# Interface mutations in a minibinder against dihydrofolate reductase

The target is a dihydrofolate reductase from Pseudomonadota, the enzyme that reduces dihydrofolate to tetrahydrofolate.

Target sequence: MRNALIVAMSRNHVIGRNNALPWYLPGDLKYFKQATMGKPILMGRKTFDSIGRPLPGRLNLVITRDDQWEAPTGAVAEPSLESAIHRASAQAELDGAGEIMVIGGGQIYDLALPLIDRMYVTLVHDEVDGDAFFPSVDWSEWEEVGREDFQASGNNPYDYSFVVFDRKDRAK

Starting sequence of the 82-residue minibinder: DEEYRRRQRAFREEALRQLQEMLDIFRRKGLTGTDNFRELQAAYAVISEALANVDGPIDDAADMKMEFKYQYLMSELEDYKQ

Predicted structure:
Amino acid sequence: MRNALIVAMSRNHVIGRNNALPWYLPGDLKYFKQATMGKPILMGRKTFDSIGRPLPGRLNLVITRDDQWEAPTGAVAEPSLESAIHRASAQAELDGAGEIMVIGGGQIYDLALPLIDRMYVTLVHDEVDGDAFFPSVDWSEWEEVGREDFQASGNNPYDYSFVVFDRKDRAK
Amino acid sequence: DEEYRRRQRAFREEALRQLQEMLDIFRRKGLTGTDNFRELQAAYAVISEALANVDGPIDDAADMKMEFKYQYLMSELEDYKQ
Repeated sequence: MRNALIVAMSRNHVIGRNNALPWYLPGDLKYFKQATMGKPILMGRKTFDSIGRPLPGRLNLVITRDDQWEAPTGAVAEPSLESAIHRASAQAELDGAGEIMVIGGGQIYDLALPLIDRMYVTLVHDEVDGDAFFPSVDWSEWEEVGREDFQASGNNPYDYSFVVFDRKDRAK
Repeated sequence: DEEYRRRQRAFREEALRQLQEMLDIFRRKGLTGTDNFRELQAAYAVISEALANVDGPIDDAADMKMEFKYQYLMSELEDYKQ
């Protein structure tokens, strides 16, 4: 069982503005769907509200301390990252999925990063204004194991890349 | 402001065209009783209202949230276009 995260970020590590993405990359939205389908997805409440609906075909785990928040049909509230990982891992084993996926936001990425084995990163090759950022990463602990590059086209003004990083040799 | 409004009008017009196409696909496939159809209808209503008010006060944060929700919805349902 692998703990993974998926994130799109700019050159200056912006992951959001106004609880949305500051870019429109339909190829990235398609990649997100393909990468997460059939896997438990773990997110904070703000990310869930920004998406606006439970995502079909994936167990939606929403991490919130607000016990008054009622999860809609298709989502499950969890009080902590630890409890969310426990439930996600159990479901992934039942479904034969190989990993669970943390999908944001910034606070959830920060809490999860020490526990992550793999990062699926979309790098947007520009600096953009934003109010949410990916946490600092010690890149010496990570190995790039895959990369696919795309050029700006049509209404998309950004070059971008899909990059996969695995955490290097860890003590067992 | 005038360039921002022009871009918003163009986006909202195109989004409504895409939503109408998807709604028509759902009607042809007999899927009008689904939650997905209701979400498409709701998105159409929201963006229709936004287009009608494109010359009103600008709320960039609200516009970004509306656009993000629309983009996610359409990405999740894109397979129905075939």

The site on the target includes a loop running from Arg17 to Leu25, a hydrophobic patch formed by Leu29, Phe32, Ile51 and Leu55, and the basic residues Lys30, Lys33, Arg53 and Arg58. The binder meets it mainly through helix 3, with a smaller contribution from helix 2.

All structures and outcomes described here are computed predictions rather than laboratory measurements. Each variant is built on, and compared with, the best design so far, called the template.

## Glu76Lys

Glu76Lys, in helix 3, is predicted to diminish binding severely. The template's glutamate forms a salt bridge with target Arg58, makes a backbone hydrogen bond to Lys33, and rests against Lys33 and Leu55. The variant cannot be placed reliably on the target, probably because lysine brings a positive charge among basic residues.

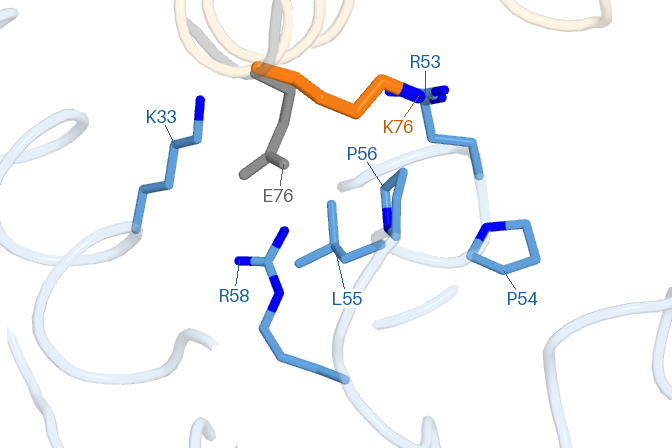
Glu76Lys laid onto the template's pose, with the old side chain in gray, the new one in orange, and target residues including Lys33, Leu55 and Arg58 in blue. Throughout, dashed lines are the polar contacts of just the one model drawn; the text counts only contacts that most of the models share.

## Met64Gln

Predicted binding is much weaker with Met64Gln. In the template, this helix 3 methionine lies against Arg17, Asn18 and Ala20 of the target loop, whereas the variant has no well-defined bound position. Glutamine is similar in length but polar, which suggests that nonpolar surface matters here.

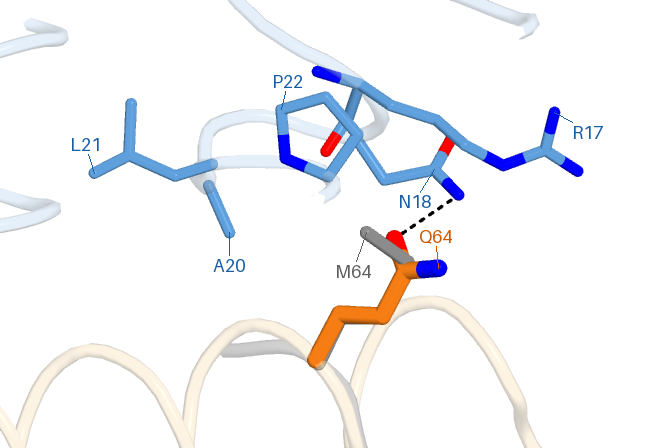
Met64Gln beside target Arg17, Asn18 and Ala20.

## Glu39Lys and Tyr72Trp

Together, Glu39Lys in helix 2 and Tyr72Trp in helix 3 decrease predicted affinity. Binder Glu39 pairs with target Arg53, while Tyr72 covers the target's Leu29, Phe32, Ile51 and Leu55. The variant yields no dependable model of the complex. Charge repulsion or crowding by the larger ring could be responsible, and the effects cannot be separated.

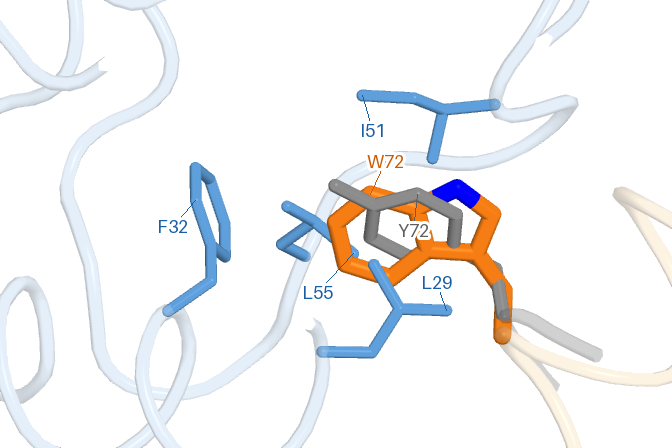
Tyr72Trp with target Leu29, Phe32, Ile51 and Leu55.

## Lys65Tyr

Predicted binding is reduced by Lys65Tyr. The helix 3 lysine only grazes target Asn18, Asn19 and Ala20, yet with tyrosine the binder's placement becomes uncertain. There is little contact to lose, so a likelier cause is that a rigid ring fits poorly beside this polar stretch of loop.

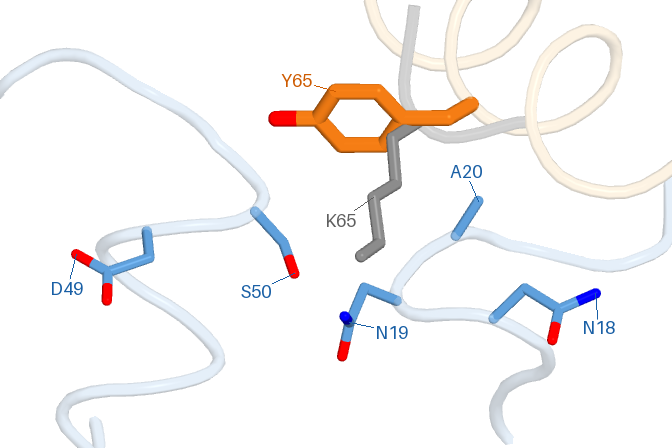
Lys65Tyr near target Asn18, Asn19, Ala20 and Ser50.

## Phe68Tyr

Phe68Tyr leaves predicted binding essentially unchanged. From the middle of helix 3, phenylalanine contacts target Ala20, Leu21, Ser50 and Ile51. Tyrosine keeps all but Ile51, and its hydroxyl gains no hydrogen bond to the target. The template retains phenylalanine.

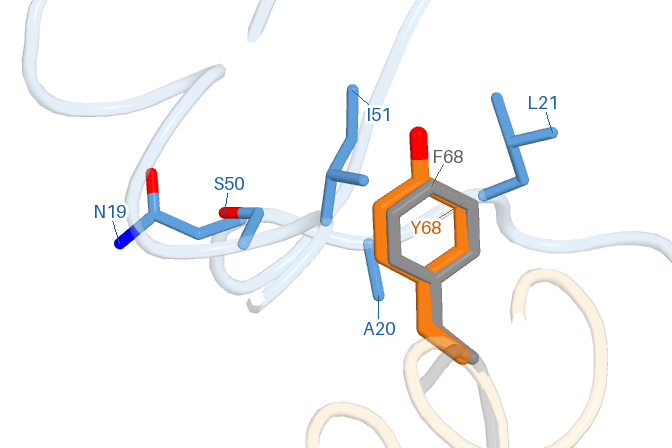
Phe68Tyr among target Ala20, Leu21, Ser50 and Ile51.

## Asp79Glu

Predicted affinity stays about the same with Asp79Glu, near the end of helix 3. Either acid forms a salt bridge with target Lys33, whose flexible side chain presumably accommodates the difference in length. The mutation is not kept.

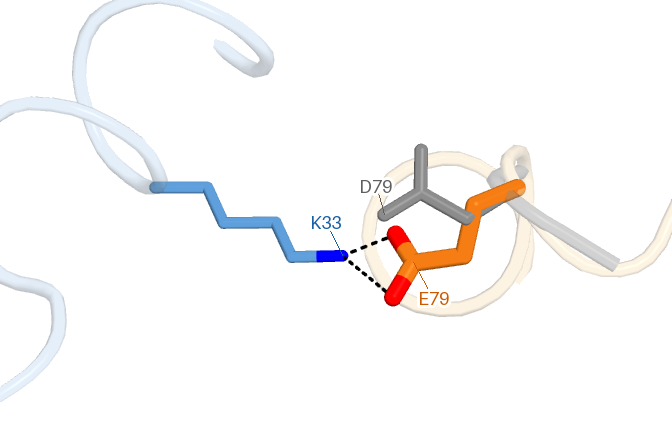
Asp79Glu opposite target Lys33.

## Phe68Trp

With Phe68Trp, predicted affinity decreases sharply. Phenylalanine fits against target Ala20, Leu21, Ser50 and Ile51, but no convincing bound arrangement emerges for tryptophan. Since tyrosine is tolerated, the broader indole ring probably exceeds the available space.

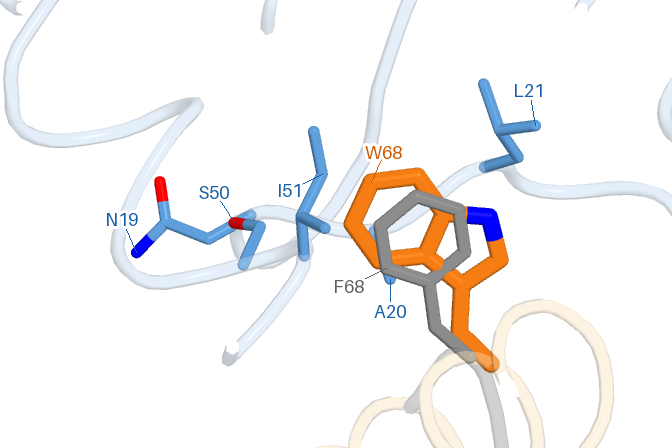
Phe68Trp with target Ala20, Leu21, Ser50 and Ile51.

## Glu39Ser

Glu39Ser is predicted to boost binding greatly. The glutamate's salt bridge with target Arg53 gives way to a glancing contact, and elsewhere binder Lys65 settles against target Asn18. These contacts do not readily explain so large a gain. A small side chain may leave more room for Arg53, which also meets binder Asn36 and Leu73. This variant becomes the template.

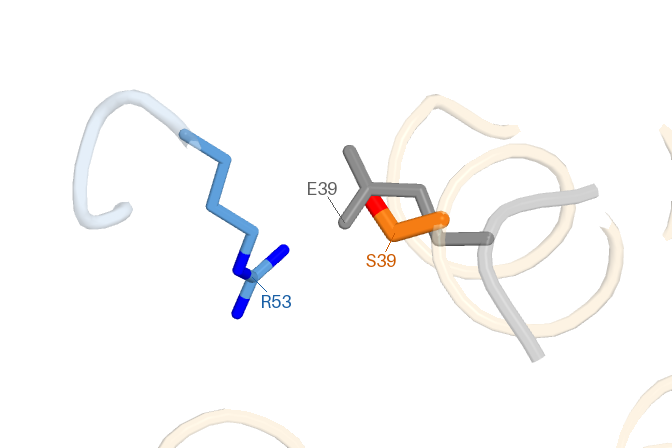
Glu39Ser beside target Arg53.

## Met64Val and Gln71Lys

Predicted binding is weaker when Met64Val is combined with Gln71Lys. Valine loses methionine's contact with target Asn18 and scarcely reaches Arg17 and Ala20. Further along helix 3, lysine lies against target Tyr24 as glutamine does. The lost packing makes the short valine the likelier cause, although neither mutation is tested alone.

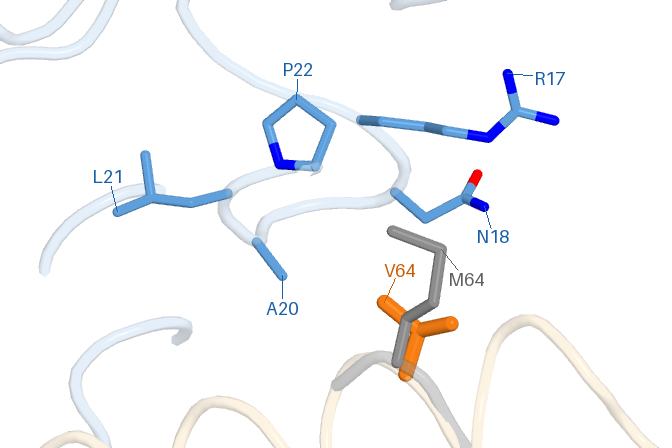
Met64Val facing target Arg17, Asn18 and Ala20.

## Asn36Asp and Ser75Glu

Asn36Asp with Ser75Glu has little effect on predicted binding. On helix 2, the hydrogen bond from position 36 to target Arg53 becomes a salt bridge. On helix 3, glutamate preserves serine's contact with target Leu29. The cost of removing water from the new charges may offset the added attraction, or the mutations may cancel each other. Neither is carried forward.

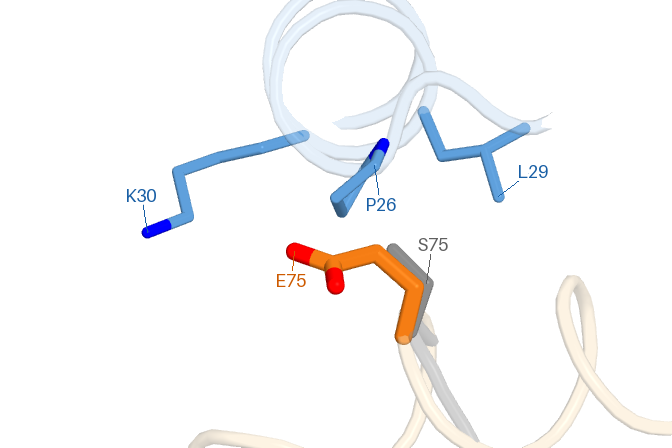
Ser75Glu near target Pro26, Leu29 and Lys30.

## Lys65Arg

Predicted binding is improved by Lys65Arg. Lysine rests against target Asn18 in the template, and arginine lies against Asn19 instead. The charge is the same, so the gain may come from how the flat, polar guanidinium group fits among the loop's amides. Arg65 joins Ser39 in the template.

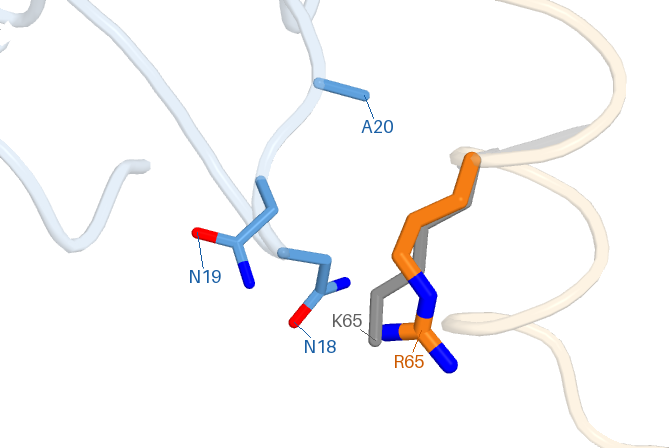
Lys65Arg alongside target Asn18, Asn19 and Ala20.

## Ala61Leu and Phe68Tyr

The pairing of Ala61Leu and Phe68Tyr is predicted to diminish binding. Early in helix 3, leucine keeps alanine's contact with target Asn18 and adds a backbone hydrogen bond to it. Tyrosine, like phenylalanine in this template, touches target Ala20, Leu21 and Ser50. Binder Arg65 leaves target Asn19 to pack against and hydrogen-bond with Asn18. Because Phe68Tyr alone is neutral on the starting design, leucine's bulk is the more plausible cause, though the templates differ.

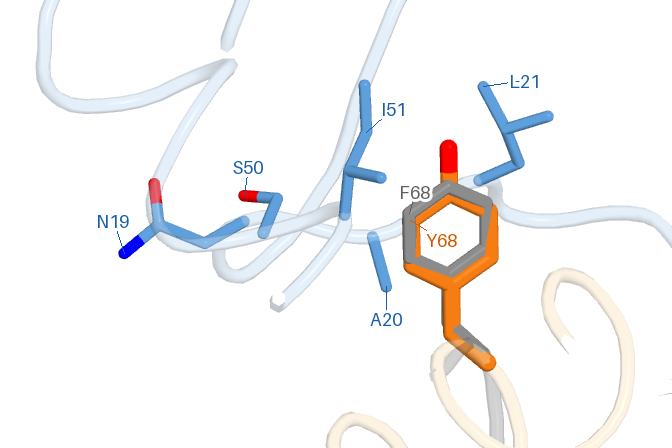
Phe68Tyr beside target Asn19, Ala20, Leu21 and Ser50.

## Arg65Leu and Glu76Asp

Predicted affinity decreases with Arg65Leu and Glu76Asp together. Position 65 trades target Asn19 for Ser50, and binder Phe68 regains contact with target Ile51. Aspartate keeps the backbone hydrogen bond to target Lys33 and forms salt bridges with Arg53 as well as Arg58, but loses glutamate's packing against Lys33 and Leu55. The extra charge pairing apparently does not offset what is lost at one or both positions.

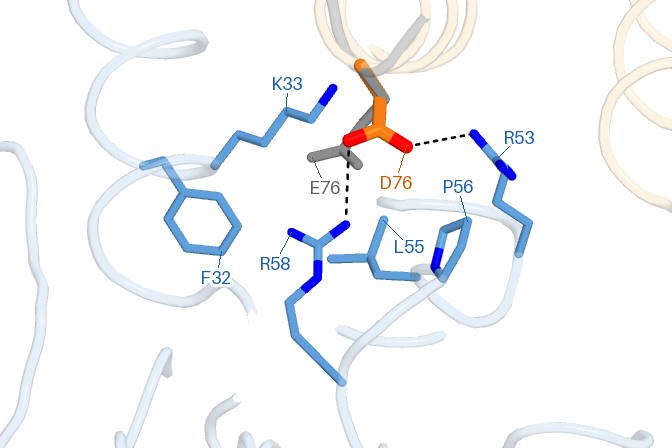
Glu76Asp among target Lys33, Arg53, Leu55 and Arg58.

## Ala61Asn

Ala61Asn weakens predicted binding. Asparagine maintains alanine's contact with target Asn18 and adds a hydrogen bond, but binder Met64 loses its own contact with that residue. As with leucine, a larger side chain here seems to disturb its neighbours on the helix.

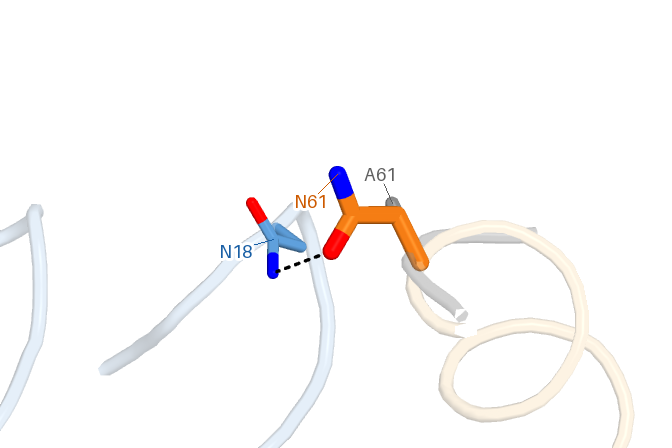
Ala61Asn next to target Asn18.

## Arg65Gln

Predicted binding is about equally strong with Arg65Gln. Like arginine, glutamine lies against target Asn19, and it also hydrogen-bonds to the backbone of Asn18. This suggests that a flexible side chain with a flat, polar end matters more here than positive charge. Arginine stays in the template.

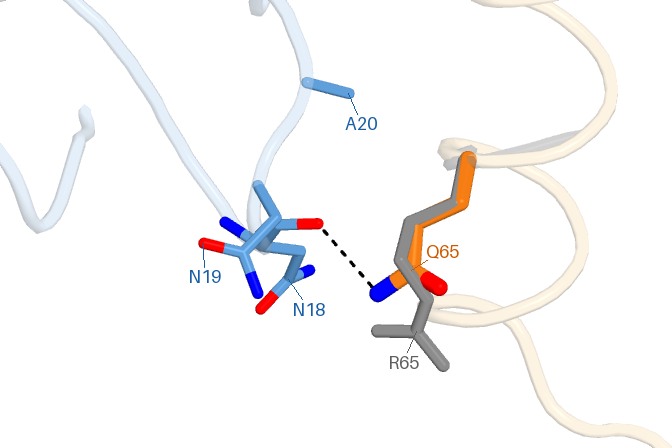
Arg65Gln with target Asn18, Asn19 and Ala20.

## Lys69His and Ser75Glu

Predicted binding is greatly reduced by Lys69His with Ser75Glu. On helix 3, lysine spans target Ser50 and Gly52, whereas histidine reaches only Gly52. Glutamate keeps the contact with target Leu29 and adds Lys30, and binder Asp60 gains a salt bridge with target Arg17. Ser75Glu also appears in a neutral variant, so the loss of lysine's reach or charge is the likelier explanation, but no variant isolates it.

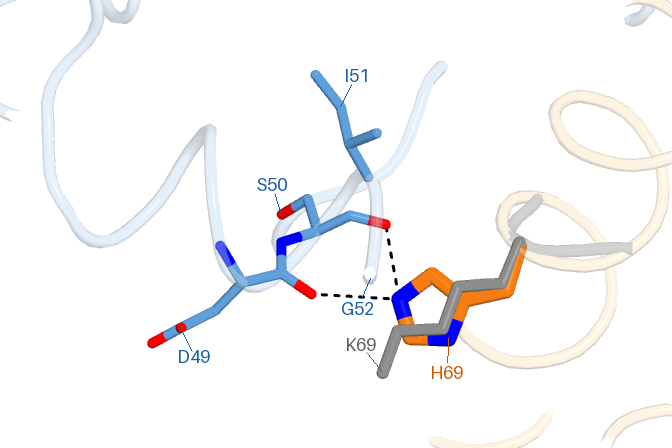
Lys69His near target Asp49, Ser50, Ile51 and Gly52.

## Asp60Glu and Phe68Thr

Predicted affinity increases when Asp60Glu accompanies Phe68Thr. Asp60, early in helix 3, has no consistent target contact in this template, while the longer glutamate forms a salt bridge with target Arg17. Threonine gives up phenylalanine's contact with target Ser50, keeps Ala20 and Leu21, and hydrogen-bonds to the Leu21 backbone.

Other binder residues adjust: Ser39 packs against target Arg53, Arg65 hydrogen-bonds to the backbone of target Asn18, Tyr72 exchanges target Leu55 for Leu21, and Lys69 loses target Ser50. Firmer polar anchoring along the loop may explain the gain, but neither mutation can be credited alone. Both are kept.

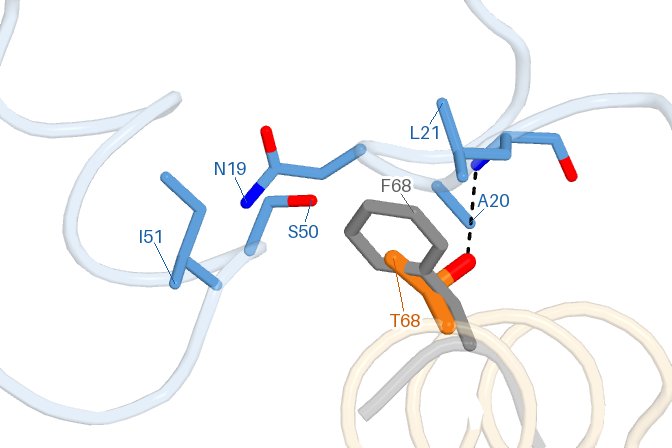
Phe68Thr among target Ala20, Leu21, Ser50 and Ile51.

## The highest-ranked design

The best design of the series carries Glu39Ser, Asp60Glu, Lys65Arg and Phe68Thr. Its predicted binding is much stronger than that of the starting design, and its interface is modelled with confidence.

Final sequence: DEEYRRRQRAFREEALRQLQEMLDIFRRKGLTGTDNFRSLQAAYAVISEALANVDGPIDEAADMRMETKYQYLMSELEDYKQ

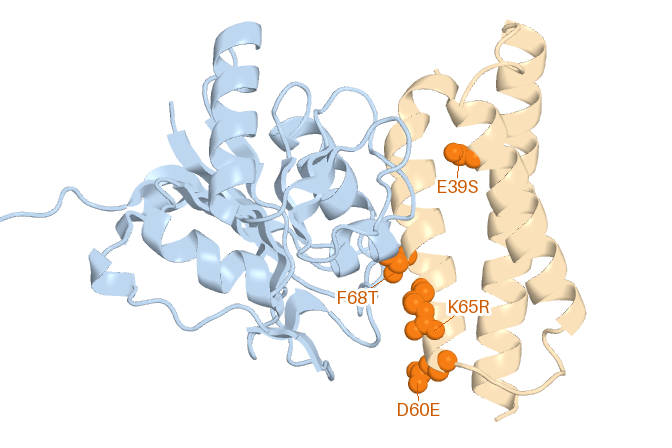
The whole final complex, with the target in pale blue, the binder in pale orange, and the side chains that differ from the start as orange spheres.

## What this target wants from a binder

Along the target loop, the predictions favor a long, nonpolar methionine at binder position 64 and a small alanine at 61. Position 65 suits arginine or glutamine, which can both reach target Asn19 and hydrogen-bond to the loop backbone. Glutamate at 60 and threonine at 68 are favored as a pair, engaging target Arg17 and the Leu21 backbone, although phenylalanine and tyrosine also fit at 68.

Further along helix 3, the best design keeps Tyr72 on the hydrophobic patch and Lys69 against target Gly52. The predictions favor glutamate at 76, where it combines a salt bridge to target Arg58 with packing against Lys33 and Leu55, and either acid serves at 79. On helix 2, a small serine at 39 is strongly preferred to glutamate. In the final complex, it and binder Asn36 both hydrogen-bond to target Arg53.

The predictions argue against lysine at binder position 76, glutamine at 64, tryptophan at 68, tyrosine at 65 and added bulk at 61. Lysine at 39, valine at 64, leucine at 65, histidine at 69, tryptophan at 72 and aspartate at 76 are less certainly unfavorable, since each appears only alongside another mutation. An added hydrogen bond or salt bridge does not by itself ensure stronger predicted binding, particularly where existing packing is lost.